The starting design was a 124-residue nanobody set against the strands and loops of a bacterial biotin carboxyl carrier protein, the biotin-bearing component of acetyl-CoA carboxylase. The structures and binding effects described here, however plausible, were all computed rather than measured.

Target sequence: MGSHTITSRTPGVFYHRPSPDAEPYVTQGASVSEGDTVGLVEVMKTFHEVKADAAGTVSKILVENEDEVTIGQDLVELET

Starting nanobody, numbered sequentially and not by an antibody scheme: EVQLVESGGGVVQPGGSLRLSCAASGFSISLYFMYWYRQAAGIERELIASILRGGITQYVDSVKGRFTISRDNSENTMYLQMNSLRAEDTGLYYCTAVVLLANYKSQSDREEYWGQGTLVTVSS

Predicted complex (target, then binder):
Amino acid sequence: MGSHTITSRTPGVFYHRPSPDAEPYVTQGASVSEGDTVGLVEVMKTFHEVKADAAGTVSKILVENEDEVTIGQDLVELET
Amino acid sequence: EVQLVESGGGVVQPGGSLRLSCAASGFSISLYFMYWYRQAAGIERELIASILRGGITQYVDSVKGRFTISRDNSENTMYLQMNSLRAEDTGLYYCTAVVLLANYKSQSDREEYWGQGTLVTVSS
């Protein structure tokens, strides 16, 4: 039983969903595979997908929608 | 009434420095993402620097290390310190503020306020 965190590679603004009317990319308890999108980070008005770098089950979402994030900040915790 | 007014532009020799100001009225800059753009003649506006609500700053490579964006929330004013200026930095400089609407669907849906610009000329 392991724990893995998906972190931000850039500073910016974090978003849970691709648009306000859309479903979130992930929620607590969701299964993800490597390469699945778990959020967005906006950098200089450009949106970048945050991809899972491991498979697992989402145990915690560590940031809120529209939170400002820094390089290396933990975004999503997986139970692997 | 929301208004942004840039100032501090002028003529400077290469290698010189200028400090631009962006004075806001009608809203508190502490609640907004703010940006500097520049526009040289015959070119589309270029986003060059940003400062997020929490103070995170971002820059394009062409100005990184030479320009510093900052703000003073108590004076409701954003600044751009421009050092080591080059001829290619010549242009009209605009500040902007972006309102984050809870239900925007894309970047183009976000309401954005613009100043009228301040001219920077770098010439020998």

Binder Y35, Y37, L47 and E112 gathered around target K45. In CDR2, L52, R53, G54 and I56 met target E68, while Q58 reached target P11 and M44. Binder F33 and L52 rested on target V13, and from CDR3, Y104 lay against target Y15 and R110 formed a salt bridge with target E42.

The first step was Q58→W in CDR2, where the glutamine hydrogen-bonded to the backbone of target P11 and M44 and leaned on M44. The predicted effect was strongly negative. The variant could not be placed reliably on the target, perhaps because an indole was too bulky for a site so near the target backbone.

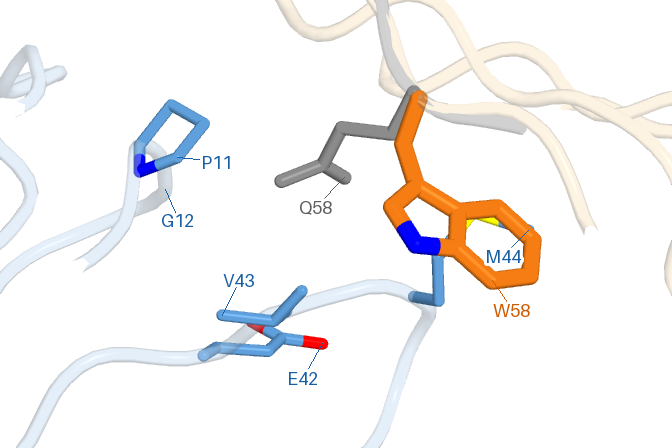
Q58→W on the earlier pose near target P11, V43 and M44, with the old side chain gray, the new one orange and target residues blue. The close-ups each come from a single predicted structure, whose polar contacts are dashed; some don't hold up in repeat predictions, and the text doesn't count them.

The next step combined R53→G and G54→Q in CDR2 with R110→V in CDR3. The first two positions had made backbone hydrogen bonds to target E68, and R110 had paired with target E42. Together they had a negative predicted effect, and no dependable pose emerged. Valine cannot form a salt bridge, and moving the glycine may have reshaped CDR2, but neither cause was isolated.

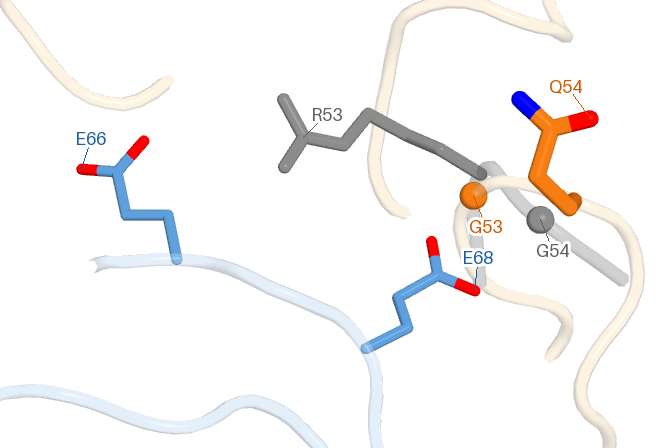
R53→G and G54→Q on the earlier pose, beside target E66 and E68.

R53→A, G55→R and A102→Y followed. R53 bonded to target E68 through the backbone, G55 only grazed it, and A102 in CDR3 had no lasting contact. The predicted effect was negative by a wide margin. The binding geometry was left uncertain, though large side chains at two formerly small positions may have crowded the loops.

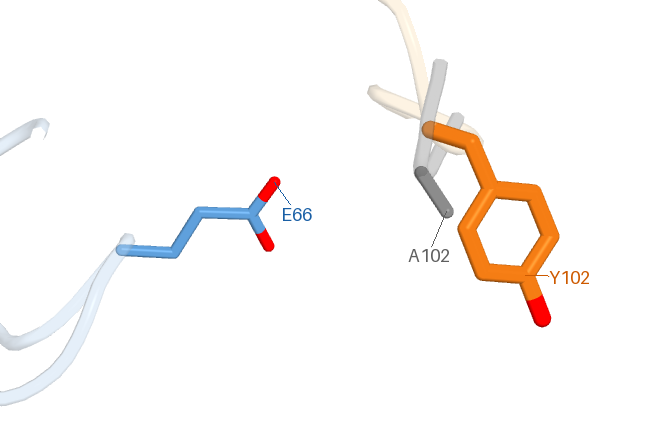
A102→Y on the earlier pose, beside target E66.

Still on the starting design, L31→R in CDR1 was joined by L100→G and Y104→W in CDR3. Neither leucine held a steady contact, and Y104 lay on target Y15. The predicted effect was positive, and this variant became the current lead. W104 spread across target Y15, R17, S19, P20 and E66, and binder R53 gained a salt bridge with target E68. The broader ring or a more pliable CDR3 could have been responsible.

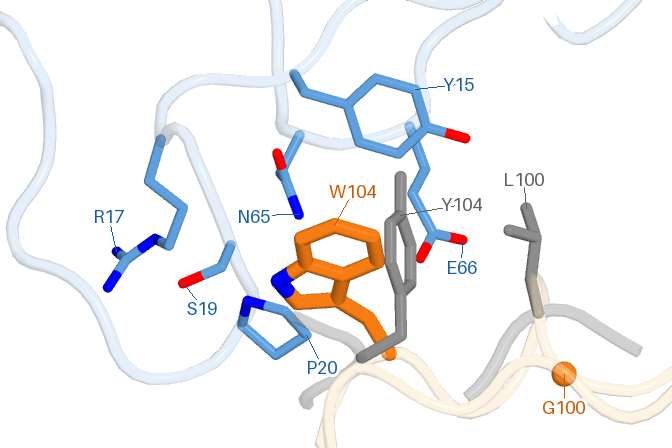
Y104→W and L100→G near target Y15, R17, P20 and E66, with the old binder laid onto the new pose.

I56→Y replaced a CDR2 isoleucine that sat against target E68. Its predicted effect was negative. The tyrosine lay against target P11 instead, suggesting that the ring did not fit where the smaller, branched side chain had.

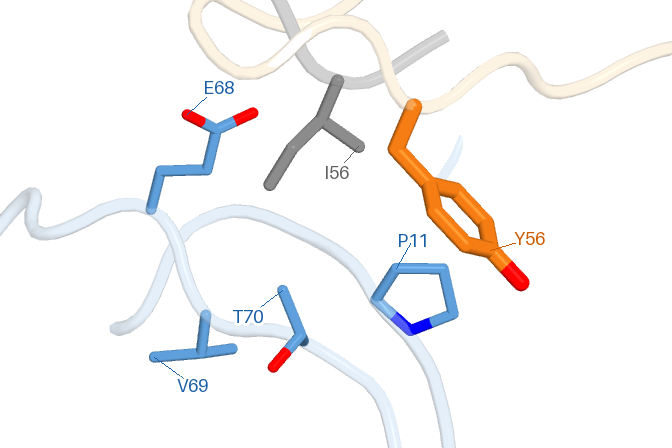
I56→Y among target P11, E68, V69 and T70.

In CDR1, Y35→W altered the ring that flanked target K45. A large negative effect was predicted, with no trustworthy pose. Tyrosine offers a flat face to a lysine's carbon chain, and the larger indole probably lacked room among the other binder residues there.

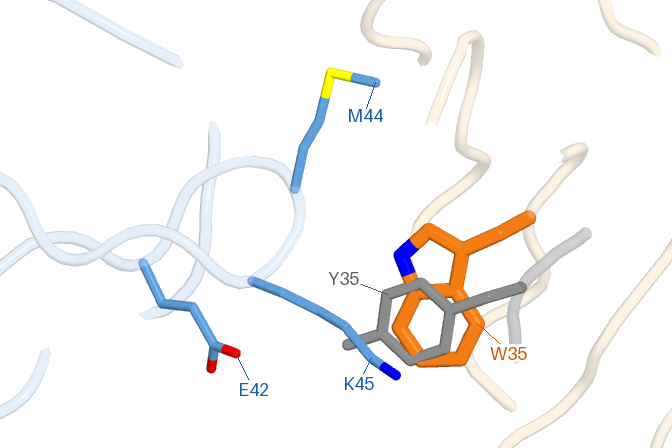
Y35→W near target E42, M44 and K45.

Another step brought G55→Y in CDR2 together with T96→W and S108→A in CDR3. G55 brushed target E68, T96 brushed target K45, and S108 had no regular partner. The predicted effect was again strongly negative, and the complex was poorly defined. Tryptophan may have crowded the site around target K45, although it was not tested alone.

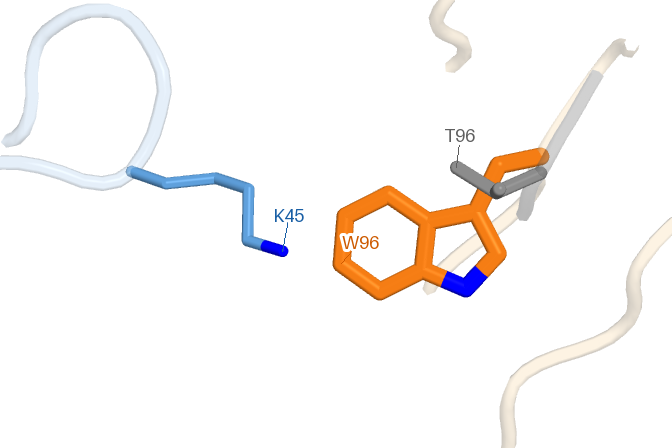
T96→W beside target K45.

Y35→F and I56→L changed the residues lying against target K45 and E68, respectively. The pair had a strongly negative predicted effect and gave no settled pose. One edit removed only a hydroxyl and the other only moved a branch, so at least one position appeared sensitive to fine detail.

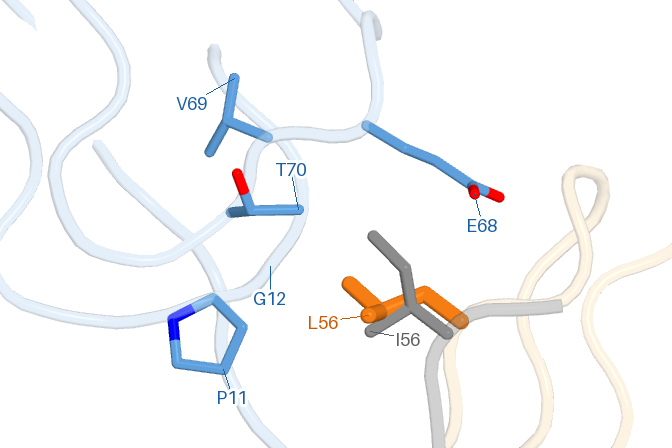
I56→L near target P11, G12, E68 and V69.

V99→L and W104→F came next, both in CDR3. V99 had no stable contact, while W104 covered target Y15, R17, S19, P20 and E66. The predicted effect was positive, and both edits entered the current lead. F104 merely skimmed target P20, but binder L101 gained a backbone hydrogen bond to target Y15 and contact with P20, and binder Q58 settled against target P11. The loop seemed to have rearranged, with other residues making up for the tryptophan's contacts.

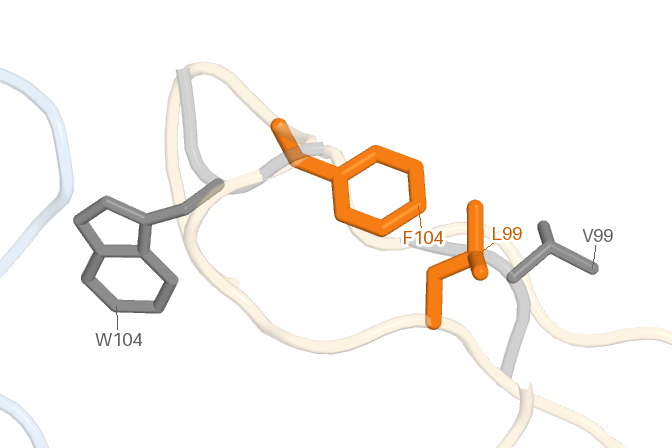
W104→F and V99→L, with the old binder laid onto the new pose and no target residue near enough to draw.

G54→Y and G100→D replaced two glycines, the first bonded through the backbone to target E68, the second lightly touching target Y15 and E66. Here the predicted effect was negative. Y54 kept the bond and leaned on target E68, D100 found no steady partner, and binder F104 gained contact with target Y15, R17 and S19. However, binder R53, Q58 and L101 lost, respectively, a salt bridge to target E66, contact with P11 and the bond to Y15, which likely outweighed the gains.

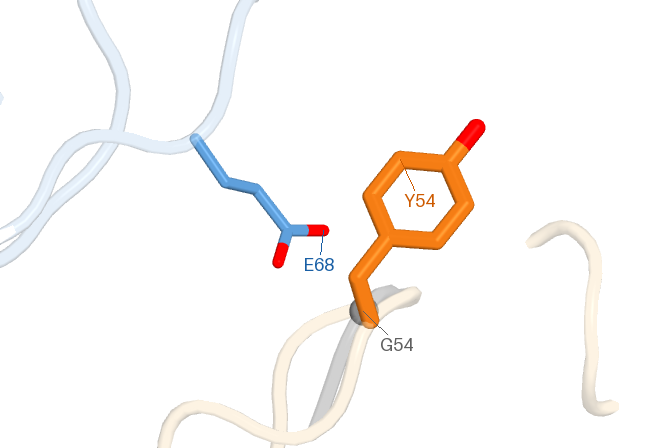
G54→Y beside target E68.

A102→P changed a CDR3 alanine that by now rested on target E66 and made a backbone hydrogen bond to it. The predicted effect was large and negative. P102 lay against target Y15 and F47 instead, binder F104 reached target P18 and F47, and binder L101 lost its bond to target Y15 and its contact with F47. Proline lacks an amide hydrogen and restricts the backbone, which plausibly undid the loop's fit.

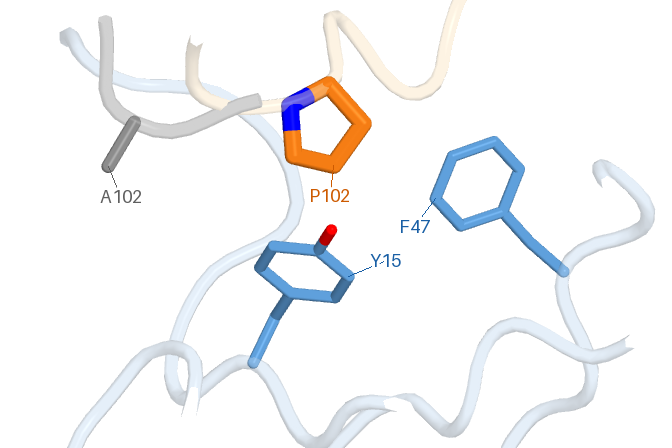
A102→P near target Y15 and F47, with the old binder laid onto the new pose.

The following step combined I56→R, A102→P and K105→R. I56 contacted target E68 and V69, A102 held target E66, and K105 in CDR3 just reached target P20 and D21. The set had a strongly negative predicted effect, with no convincing placement. Proline alone could have accounted for this, so little was learned about the arginines.

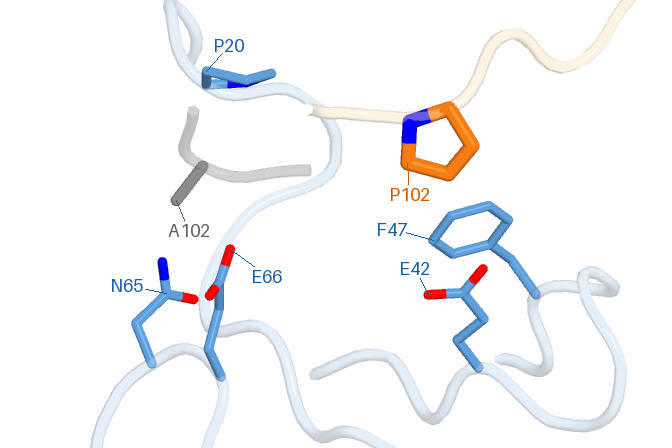
A102→P on the earlier pose, near target P20, F47, N65 and E66.

Q58→E, G100→L and A102→S were then made together. Q58 lay against target P11 and M44, G100 grazed target Y15 and E66, and A102 bonded to target E66. Their predicted effect was sharply negative. The pose shifted, leaving E58 on target V43 and M44, L100 on target Y15, and S102 hardly reaching target E66. Binder R53 lost its bridge to target E66, and binder L101 its bond to target Y15. Added bulk in CDR3 may have displaced the loop.

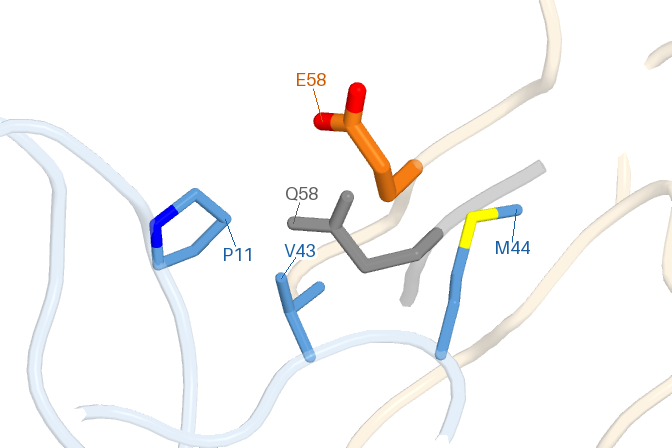
Q58→E near target P11, V43 and M44.

R53→L and G54→F altered the CDR2 pair that made backbone hydrogen bonds to target E68. In the current lead, R53 also formed salt bridges with target E66 and E68 and bonded to the E66 backbone. The predicted effect was heavily negative, and no reliable pose was found. Losing a positive charge beside these glutamates was a likely cause, though the phenylalanine may have contributed.

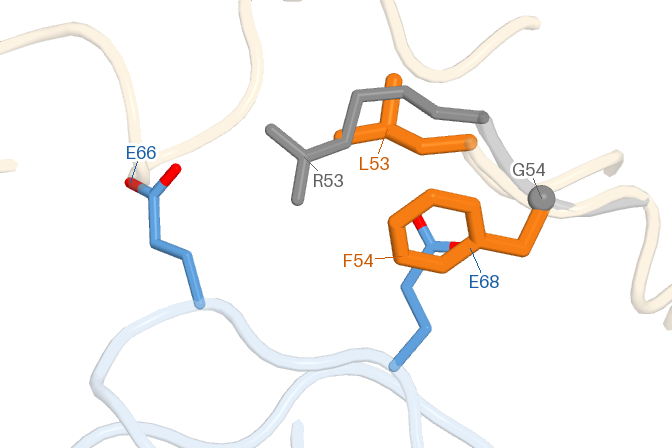
R53→L and G54→F on the earlier pose, beside target E66 and E68.

Also in CDR2, L52→E was paired with I56→L. L52 covered target G12, V13 and E68, and I56 touched target E68 and V69. A strongly negative effect was predicted, with the pose unresolved. A carboxylate would probably sit badly between the target's valine and glutamate, but I56→L had also been part of an earlier unfavorable pair.

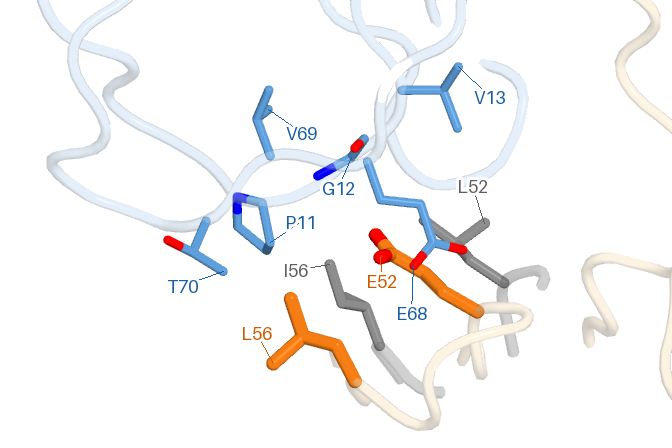
L52→E and I56→L near target G12, V13, E68 and V69.

G100→I changed only the CDR3 glycine at the edge of target Y15 and E66. Its predicted effect was strongly negative, and the binder had no well-defined placement. Since the glycine touched so little, its value probably lay in its small size or backbone freedom, consistent with the steps that included aspartate or leucine there.

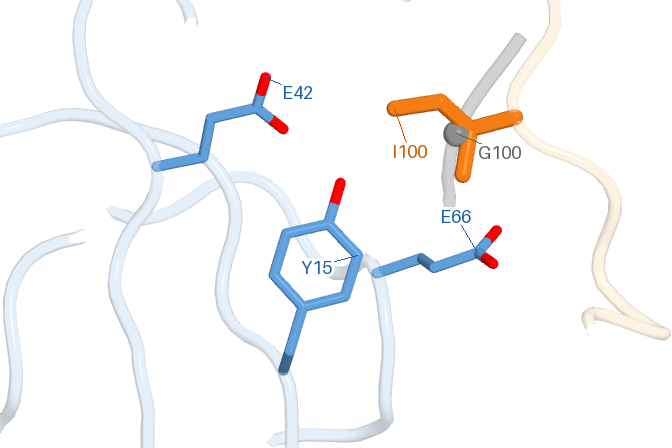
G100→I near target Y15, E42 and E66.

Y35→R, I56→V and Q107→M spanned all three CDRs. Y35 lay on target K45, I56 on target E68 and V69, and Q107 on target F47. The predicted effect was negative and large. R35 formed a salt bridge with target E42 but sat close to the like charge of K45. V56 moved to target P11, and M107 touched target Y15, P18, S19 and F47. Repulsion may have outweighed these gains, as may the lost links from binder R53 and L101 to target E66 and Y15.

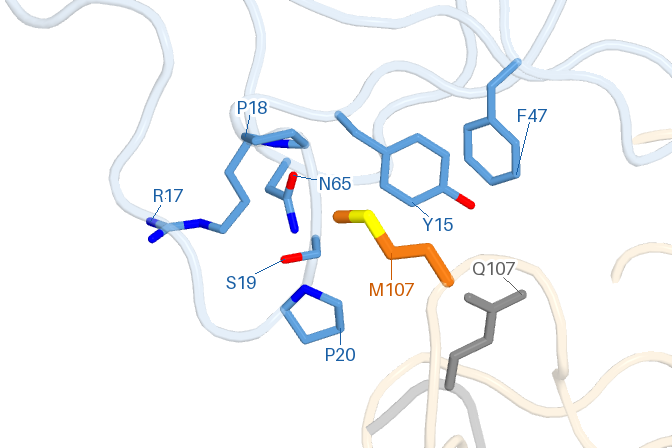
Q107→M near target Y15, P18, S19 and F47, with the old binder laid onto the new pose.

Q58→E was next made alone, at the glutamine resting on target P11 and M44. The predicted effect was positive, and the edit joined the current lead. E58 kept the same partners, binder R53 added packing against target E68, and binder Q107 left target F47. These contacts did not clearly explain the gain. The result did suggest that the earlier combination containing Q58→E had suffered from its CDR3 edits.

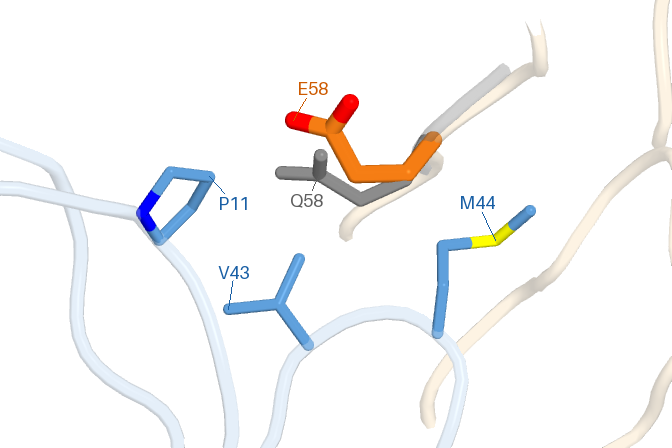
Q58→E beside target P11, V43 and M44.

That variant was the best of the series, carrying L31→R, Q58→E, V99→L, L100→G and Y104→F, the last by way of tryptophan. Against the start, the predicted effect was strongly positive, and the interface was modelled with confidence.

Final sequence: EVQLVESGGGVVQPGGSLRLSCAASGFSISRYFMYWYRQAAGIERELIASILRGGITEYVDSVKGRFTISRDNSENTMYLQMNSLRAEDTGLYYCTAVLGLANFKSQSDREEYWGQGTLVTVSS

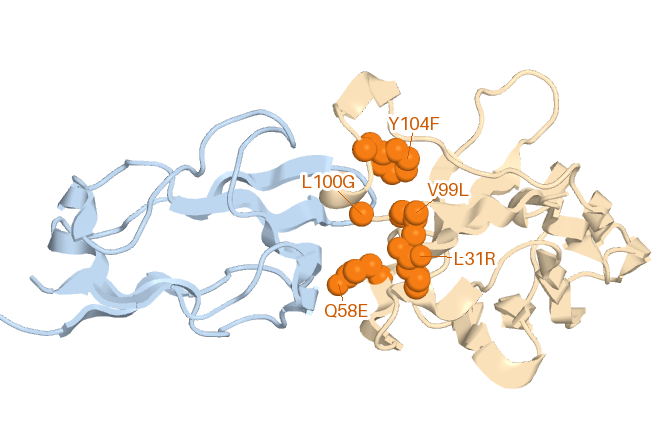
The final complex, with the target pale blue, the binder pale orange and side chains that differ from the start as orange spheres.

The predictions favored a binder that matched the target's charges: R53 for target E66 and E68, R110 for target E42, and E112 for target K45, with binder Y35, Y37 and L47 enclosing that lysine. Nonpolar side chains suited the surface nearby, with F33 and L52 on target V13, I56 along target E68, and L101 on target Y15 and F47. Beside target P11 and M44, glutamate at binder position 58 ranked above glutamine. Backbone hydrogen bonds also carried the interface, from R53 and G54 to target E68 and from L101 and A102 to target E66, and glycine was preferred at binder position 100.

The predictions argued most directly against tryptophan at binder position 35 or 58, tyrosine at 56, isoleucine at 100 and proline at 102. Combined edits suggested, less firmly, avoiding the loss of R53, a positive charge at 35, a negative charge at 52, and extra side-chain contact that cost the loops their existing polar bonds.